The target is a CENP-V/GFA domain-containing protein.

Target sequence: MKGQCLCGKTHFEAEILNSDVHVCHCTMCRIHTSGVIMTLDIVPKSLNFTANSALKIYDSSEWGERGFCSECGTSLFWRMKNNEYCNVNVFALDLPETDLHLDSEIYIDHKPEFYAFKNHTKQMTEAEVLQLFNENE

Starting minibinder: MNAKAKEVLRKMLKMLEEADVKTPEDLDRAMKRILRMVRRALRGDESLSAEEVKGFVYSTLISGSATKEKVMAKIRELISQ

The predicted pose of the binder on its target:
Amino acid sequence: MKGQCLCGKTHFEAEILNSDVHVCHCTMCRIHTSGVIMTLDIVPKSLNFTANSALKIYDSSEWGERGFCSECGTSLFWRMKNNEYCNVNVFALDLPETDLHLDSEIYIDHKPEFYAFKNHTKQMTEAEVLQLFNENE
Amino acid sequence: MNAKAKEVLRKMLKMLEEADVKTPEDLDRAMKRILRMVRRALRGDESLSAEEVKGFVYSTLISGSATKEKVMAKIRELISQ
Repeated sequence: MKGQCLCGKTHFEAEILNSDVHVCHCTMCRIHTSGVIMTLDIVPKSLNFTANSALKIYDSSEWGERGFCSECGTSLFWRMKNNEYCNVNVFALDLPETDLHLDSEIYIDHKPEFYAFKNHTKQMTEAEVLQLFNENE
Repeated sequence: MNAKAKEVLRKMLKMLEEADVKTPEDLDRAMKRILRMVRRALRGDESLSAEEVKGFVYSTLISGSATKEKVMAKIRELISQ
């Protein structure tokens, strides 16, 4: 699966795990994108940048980092620093939208009241997400 | 898919076969047990195969459309790679 940023200076390849579109409502995602981010899950090490001169990686939290194009600002990926999980901006991928479905919404407890999706989704709070990724104690 | 990852996938399949999954919450509990096993079995394994197995388990736990049958079918597919 091939993808690129808005201006075309950043190109990547990735292997998608499925066609389930996930939405993140966390404050960082909303600030970073001025909306919600919609993502597909990928095999973490399958993410390969074939043109990267404008790629920047922002160390956004203790356990995660975000990649974006510094020329056009396109948000491209979020990944765990331990490489156990990675997702990519679904709209940066060159794939048919007819194969996609909106499947889940995470950080639902951070969603502002003024919008909602009509889709039937699995919804996870911040606590549920953190338990999933941090239960290994 | 390397031999170690295939062995882990077969163990995942057996765990799902034995799980009494009637609701999405049952699947979630079964997959959380599987995640703990996978983390232990693949600790320190940086191969593409190990990362694909871990990514699959995380993606399944986030999924709103996963079923026991779909997960088992995907595991069988991965084993055949």

Every structure and outcome here is a computer prediction, and none comes from an experiment.

## Mutant 1

Q: Is the Asp28Glu, Gly55Ser mutant a weaker or stronger predicted partner for the target?

A: Apparently neither. On the binder's second helix, the longer Glu28 loses the salt bridge Asp28 makes with target Lys122. On the third helix, Ser55 rests against target Pro44, whereas glycine only grazes target Leu17 and Glu84. The effects may cancel, or both may be small. The starting sequence remains the working design.

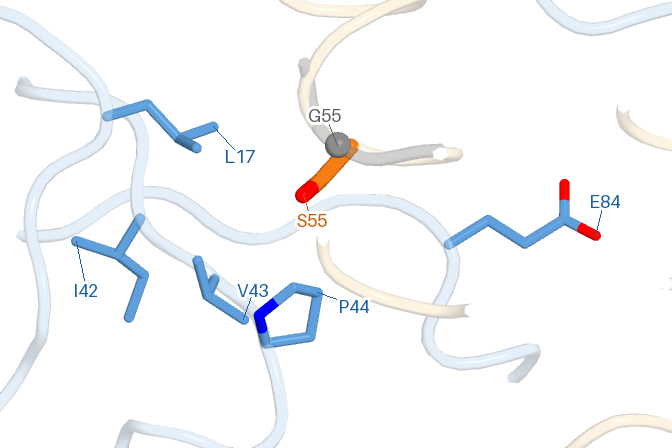
Gly55Ser near target Leu17, Pro44 and Glu84, with the old side chain gray, the new one orange and target residues blue. The close-ups each come from a single predicted structure, whose polar contacts are dashed; only those that persist from model to model count as bonds in the text.

## Mutant 2

Q: Is predicted binding worse or better with Arg39Glu and Lys54Gln?

A: Far worse, and no reliable bound arrangement emerges. Binder Arg39, on the second helix, hydrogen-bonds to the backbone of target Leu132 and Phe133, while binder Lys54, on the third, lies against target Glu84. Removing two positive charges and adding a negative one probably suits this acidic region poorly.

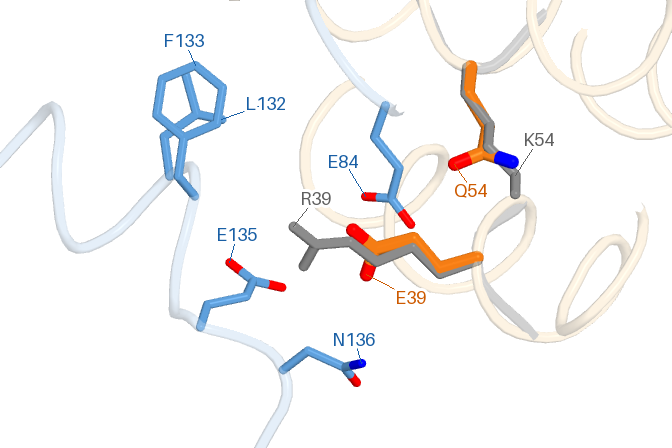
Arg39Glu and Lys54Gln laid onto the earlier design's pose, near target Glu84, Leu132 and Phe133.

## Mutant 3

Q: Is modelled binding enhanced by Leu48Tyr and Gly55His?

A: No, diminished, and the binder's placement becomes uncertain. In the working design, Leu48 leans on target Lys45, and Gly55 passes close to target Leu17 and Glu84. A ring in place of glycine could crowd that gap, though the tyrosine may also contribute.

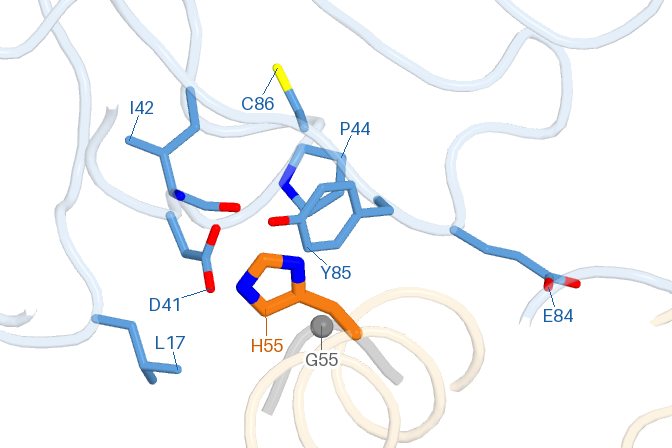
Gly55His near target Leu17, Pro44 and Glu84.

## Mutant 4

Q: Does Tyr58Arg make a weaker or stronger partner in the prediction?

A: Weaker, it appears, with no dependable docking. Tyr58, on the binder's third helix, nestles among target Glu84, Tyr85, Leu132 and Phe133 and hydrogen-bonds to Glu84. Arginine could pair with the glutamate, but is probably a poor substitute for an aromatic ring among the three hydrophobic neighbors.

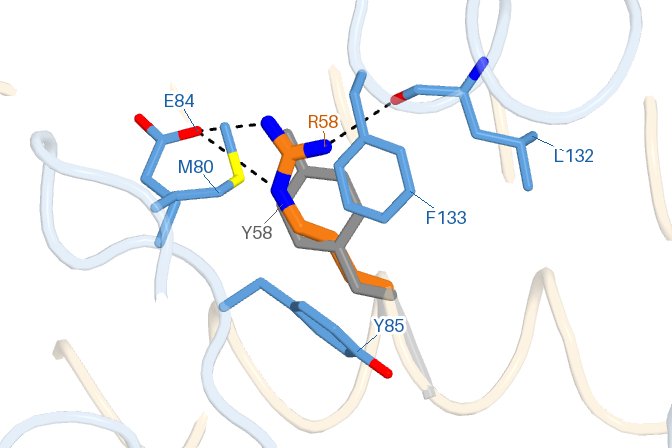
Tyr58Arg among target Glu84, Tyr85, Leu132 and Phe133.

## Mutant 5

Q: Is computed binding worse or better with Lys32Glu, Ser59Pro, Leu61Arg and Ile62Val?

A: Much worse, without a trustworthy complex. Binder Lys32 has no lasting target contact, but the other three do: Ser59 hydrogen-bonds to target Asn18 and Asp41, Leu61 touches target Leu132, and Ile62 sits against target His22 and Tyr85. Proline may distort the third helix, arginine brings charge to a hydrophobic contact, and valine fills less space. Their effects cannot be separated.

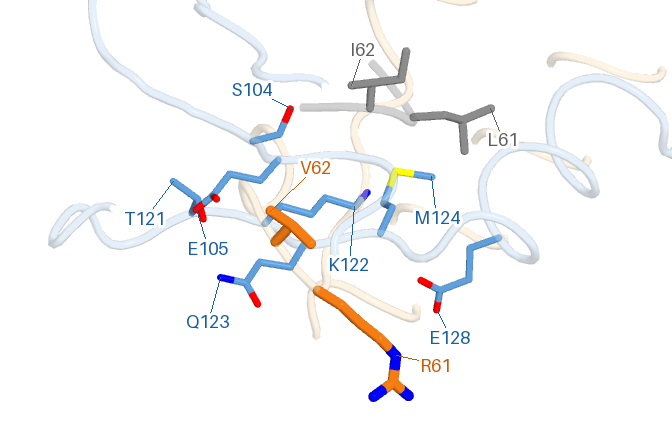
Ile62Val and Leu61Arg laid onto the earlier design's pose, near target Ser104, Lys122 and Met124.

## Mutant 6

Q: Do Ile62Asn and Gly64Arg enhance predicted binding?

A: No, it is greatly diminished, and the binding position is unresolved. Asparagine puts a polar group where binder Ile62 meets the rings of target His22 and Tyr85. In the following binder loop, Gly64 makes a backbone hydrogen bond to target Asp103, and arginine may restrict the shape this requires.

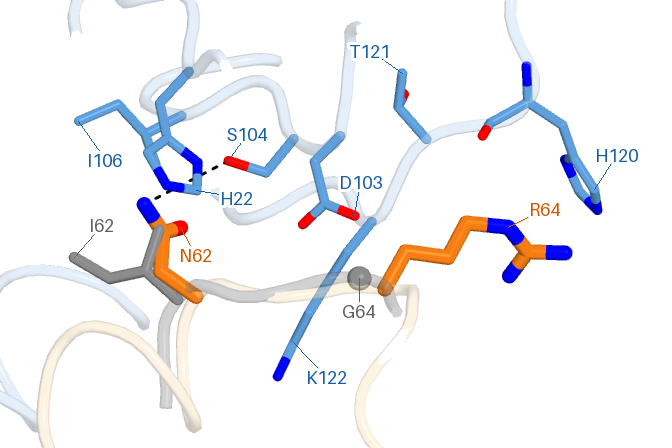
Ile62Asn and Gly64Arg near target His22, Asp103 and Ser104.

## Mutant 7

Q: Is the Glu51Leu, Leu61Ile mutant expected to be a weaker or stronger partner?

A: Stronger, it appears. On the binder's third helix, Glu51 makes a salt bridge and a hydrogen bond with target Lys45, while Leu51 instead lies across target Lys45, Asn83 and Glu84. Binder Ile61 keeps leucine's contact with target Leu132 and its backbone bond to target Lys122. Binder Ile62 now reaches Leu132 too, although binder Glu46 loses its backbone bond to Lys45.

Broader packing may outweigh the lost polar bonds, which are often worth little when exposed to water. Both replacements enter the working design.

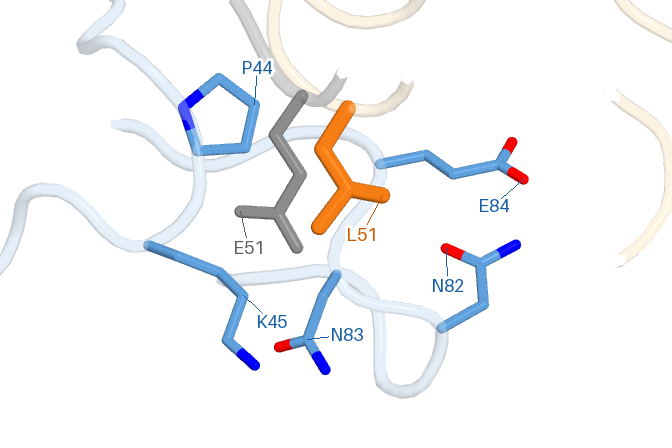
Glu51Leu near target Lys45, Asn83 and Glu84.

## Mutant 8

Q: Is modelled binding worse or better with Arg39Lys and Leu51Met?

A: Neither; about unchanged. Binder Lys39 only brushes target Glu84 and Leu132, giving up arginine's hydrogen bonds to the backbone of target Leu132 and Asn134. Binder Met51 keeps target Lys45 and Asn83 and trades Glu84 for Pro44. Preserving positive charge at one site and hydrophobicity at the other may be enough. Neither replacement is kept.

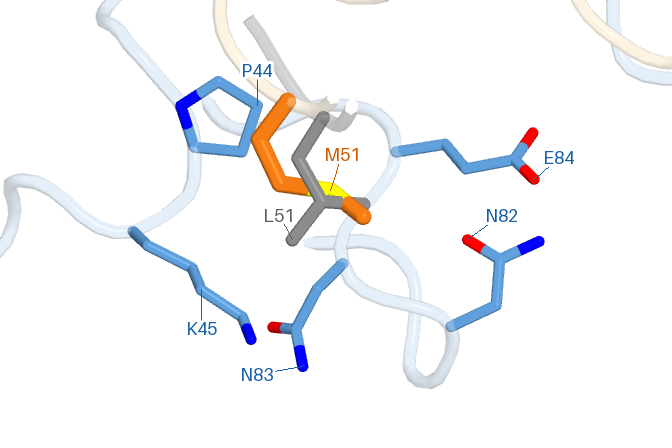
Leu51Met near target Pro44, Lys45 and Asn83.

## Mutant 9

Q: Is computed binding enhanced by Arg39Thr and Ser59His?

A: No, sharply diminished, with no convincing fit. Threonine lacks the reach and charge that binder Arg39 offers the target around Leu132 and Glu135. Histidine may be too large where binder Ser59 hydrogen-bonds to target Asn18 and Asp41. Either could be responsible.

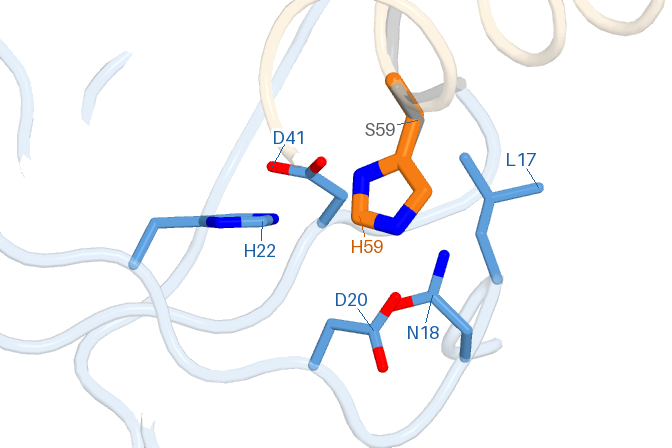
Ser59His laid onto the earlier design's pose, near target Asn18, Asp20 and Asp41.

## Mutant 10

Q: Do Leu51Gln and Tyr58Pro give a weaker or stronger predicted partner?

A: Weaker, it seems. Binder Gln51 retains only target Lys45, and binder Pro58 only target Leu132. Binder Lys54 also loses its packing and salt bridge with target Glu84. A new salt bridge from binder Glu46 to Lys45 apparently cannot make up for so much lost contact, and proline may strain the helix too.

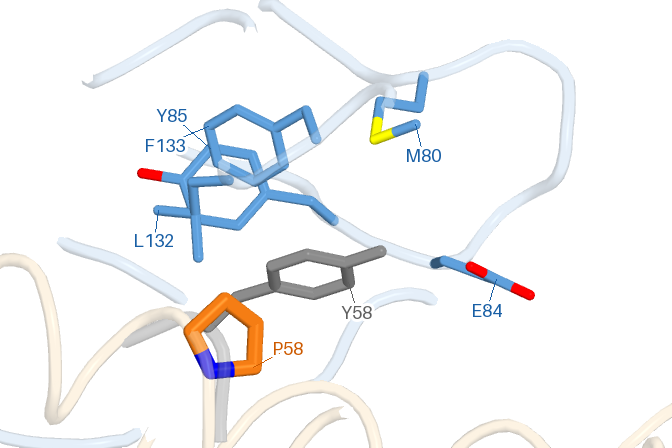
Tyr58Pro near target Glu84, Tyr85, Leu132 and Phe133.

## Mutant 11

Q: Is binding expected to be worse or better with Arg40Trp?

A: Worse, and the docking is uncertain. Arg40, on the binder's second helix, forms a salt bridge with Glu137 at the end of the target chain. Tryptophan cannot pair with that charge, which may explain the decline.

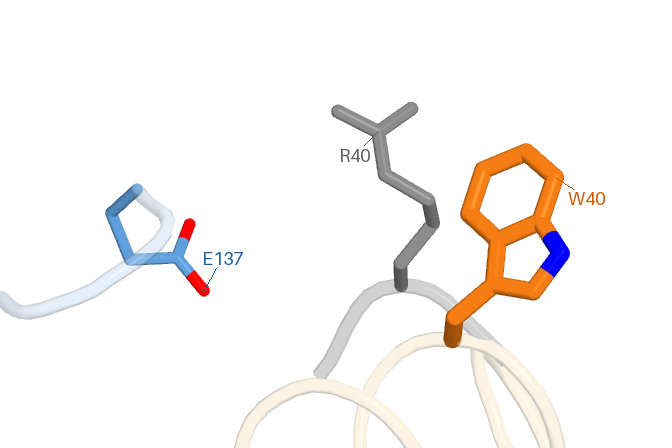
Arg40Trp near target Glu137.

## Mutant 12

Q: Is predicted binding enhanced by Arg40Val, Leu48Trp, Gly55Asn and Tyr58Leu?

A: No, diminished. Binder Val40 drops the salt bridge to target Glu137. Binder Leu58 touches the same four residues as tyrosine but cannot hydrogen-bond to target Glu84. Binder Trp48 still meets target Lys45, and binder Asn55 gains target Pro44 and a bond to the Glu84 backbone. Elsewhere, binder Leu51, Glu52 and Ser59 lose links to target Glu84, Val43 and Asn18, respectively. The losses seem to outweigh the gains.

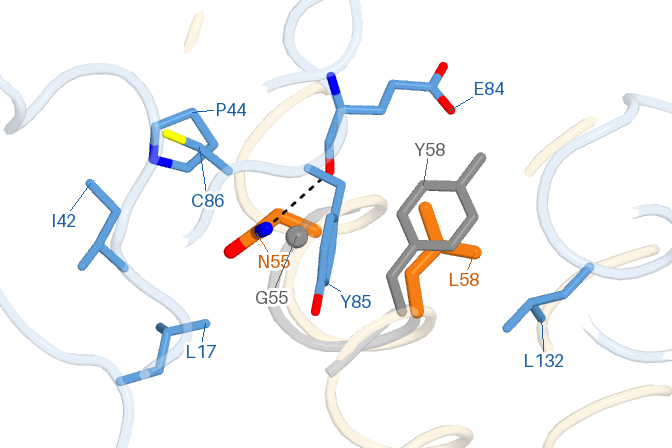
Tyr58Leu and Gly55Asn near target Pro44, Glu84, Tyr85 and Leu132.

## Mutant 13

Q: Is the Glu52Ile, Lys54Ile, Ser59Tyr, Ile61Gln mutant modelled as a weaker or stronger partner?

A: Far weaker, it appears, with no credible bound structure. Along the binder's third helix, Glu52 normally touches target Val43, Lys54 pairs with target Glu84, Ser59 bonds to target Asn18 and Asp41, and Ile61 meets target Leu132. Lost charge at 54, bulk at 59 and polarity at 61 are all plausible causes.

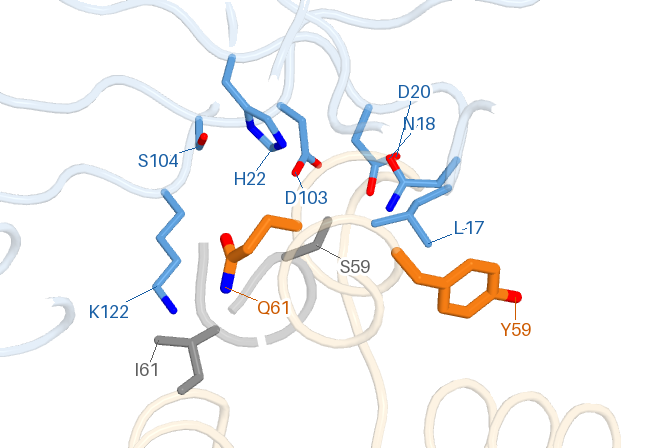
Ile61Gln and Ser59Tyr laid onto the earlier design's pose, near target Asn18, Asp20 and Lys122.

## Mutant 14

Q: Is computed binding worse or better with Ile61Leu and Lys70Glu?

A: Worse. Restoring binder Leu61 preserves the contacts with target Lys122 and Leu132, and position 70, on the binder's fourth helix, has no steady target contact either way. The contacts do not explain this result. Isoleucine may fit more snugly, or added negative charge may be unwelcome near an acidic target.

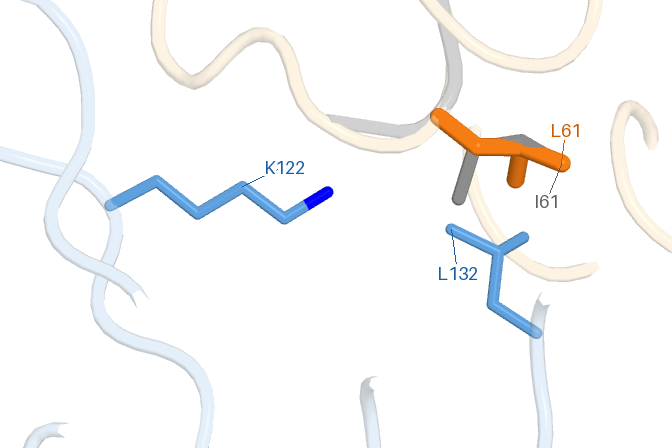
Ile61Leu near target Lys122 and Leu132.

## Mutant 15

Q: Does Glu52His enhance predicted binding?

A: Yes, greatly. On the binder's third helix, histidine lies against target Val43 just as glutamate does. The likely difference is charge: in the starting complex, Glu52 sits close to target Glu15, and a mostly neutral ring would relieve that repulsion while still covering the valine. His52 joins the working design.

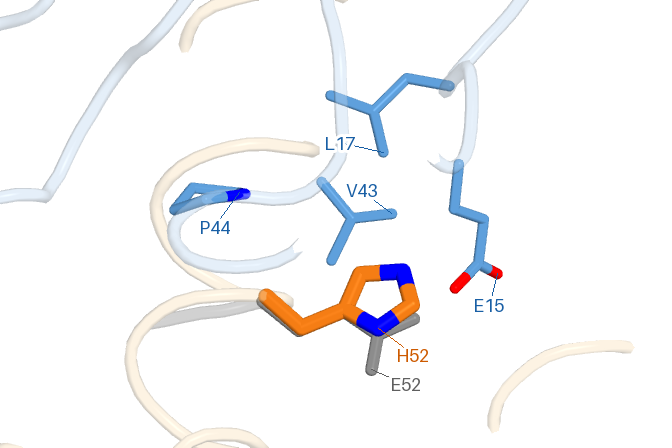
Glu52His near target Glu15 and Val43.

## Mutant 16

Q: Does Glu18Asp yield a weaker or stronger partner in the model?

A: Apparently neither. Position 18, on the binder's first helix, makes no persistent target contact with either side chain, and the charge is unchanged. The working design keeps Glu18.

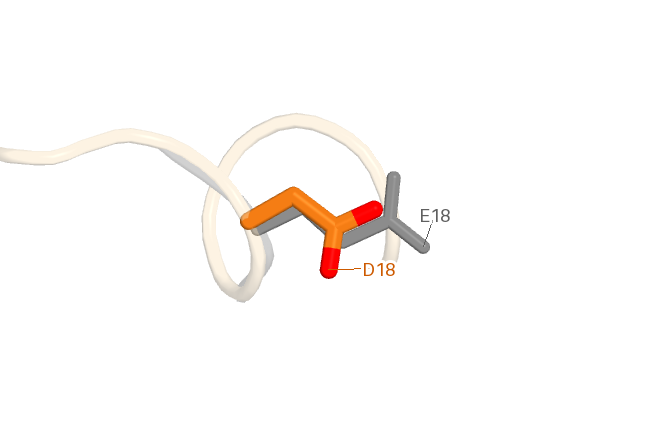
Glu18Asp, with no target residue close enough to be drawn.

## Mutant 17

Q: Is expected binding worse or better with Leu48Ala?

A: Neither; essentially unchanged. At the start of the binder's third helix, alanine gives up leucine's contact with target Lys45, suggesting that this contact contributes little. The working design stays as it is.

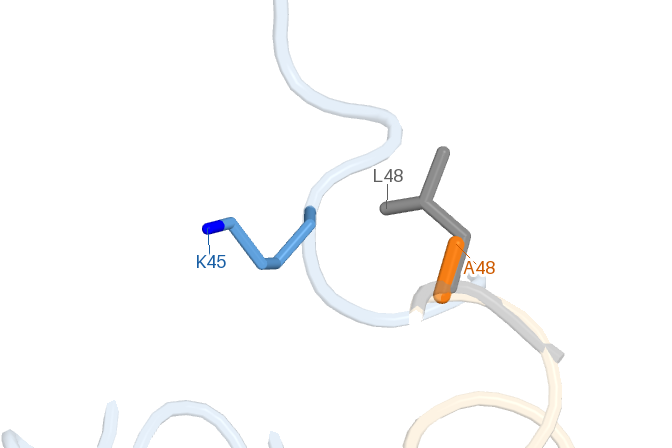
Leu48Ala near target Lys45.

## Mutant 18

Q: Is modelled binding enhanced by Arg39Asn and Ser63Lys?

A: No, severely diminished. Binder Asn39 only skims target Glu135, losing arginine's bonds to the backbone of target Leu132 and Asn134. In the binder's loop, Lys63 turns serine's hydrogen bond with target Asp20 into a salt bridge. That pairing does not rescue the mutant: the loss at 39 may dominate, or lysine may crowd the loop.

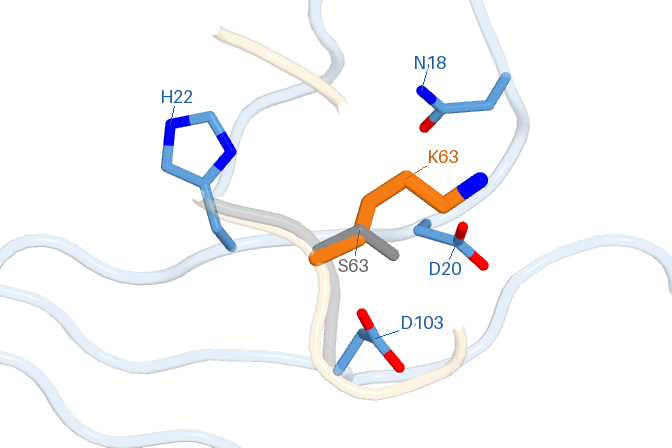
Ser63Lys near target Asp20, His22 and Asp103.

## Mutant 19

Q: Is the Arg39Lys, Leu48Ala, Gly55Ser, Val71Thr mutant a weaker or stronger predicted partner?

A: Stronger, it appears. Binder Lys39 hydrogen-bonds to the backbone of target Leu132 and Glu135, where arginine uses Leu132 and Asn134. Binder Ala48 touches target Lys45 this time, Ser55 settles against target Pro44, and binder Leu35 newly reaches Leu132. Position 71, on the binder's fourth helix, still has no steady target contact. The first three replacements each appear in earlier neutral mutants, so none can be singled out. All four are kept.

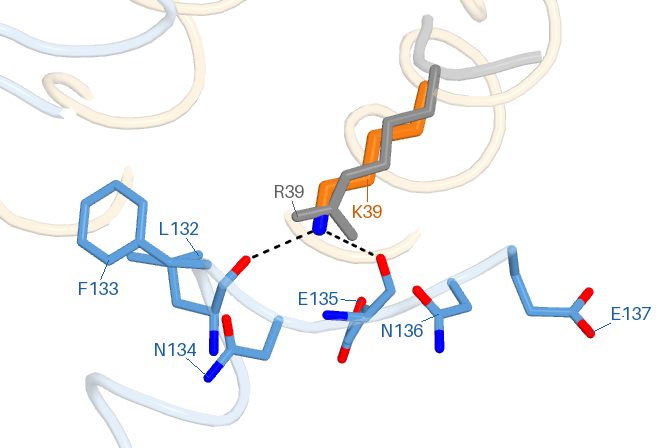
Arg39Lys near target Leu132, Asn134 and Glu135.

## What the target wants

Mutant 19 is the best design overall, predicted to bind far better than the start. It carries Arg39Lys, Leu48Ala, Glu51Leu, Glu52His, Gly55Ser, Leu61Ile and Val71Thr.

Final sequence: MNAKAKEVLRKMLKMLEEADVKTPEDLDRAMKRILRMVKRALRGDESASALHVKSFVYSTIISGSATKEKTMAKIRELISQ

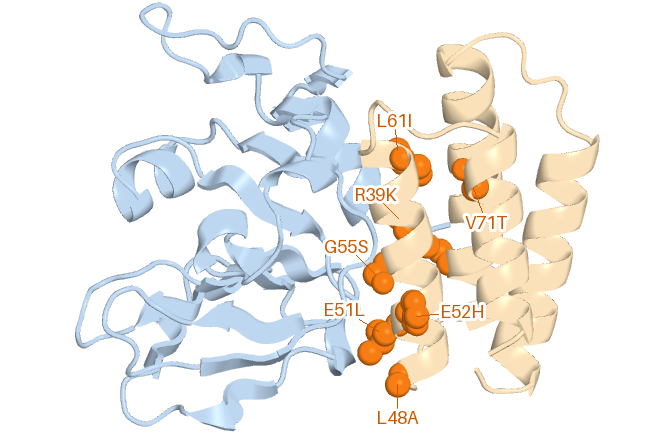
The final complex, with the target pale blue, the binder pale orange and side chains that differ from the start as orange spheres.

The binder's third helix and the following loop carry most of the interface. The predictions favor a hydrophobic center, with binder Tyr58, Ile61 and Ile62 meeting the patch around target Tyr85, Leu132 and Phe133, and the tyrosine also bonding to target Glu84. Nearby, they favor leucine or methionine at binder position 51, against target Lys45 and Asn83. The clearest single gain is histidine in place of glutamate at 52, beside target Val43 and Glu15.

Small residues appear to suit the close approaches: serine or glycine at binder position 55, and binder Ser59, Ser63, Gly64 and Ser65, which hydrogen-bond among target Asn18, Asp20, Asp41 and Asp103. Positive side chains seem preferred at binder positions 39, 40 and 54, near the target's acidic tail and Glu84. Position 48 manages with alanine.

The predictions argue against negative charge facing target Glu15, bulk at 55 or 59, proline within the third helix, charged or polar substitutes in the hydrophobic center, and removal of those positive charges. Most of these cautions come from combined replacements, so they are less certain than the lessons from Tyr58Arg, Arg40Trp and Glu52His.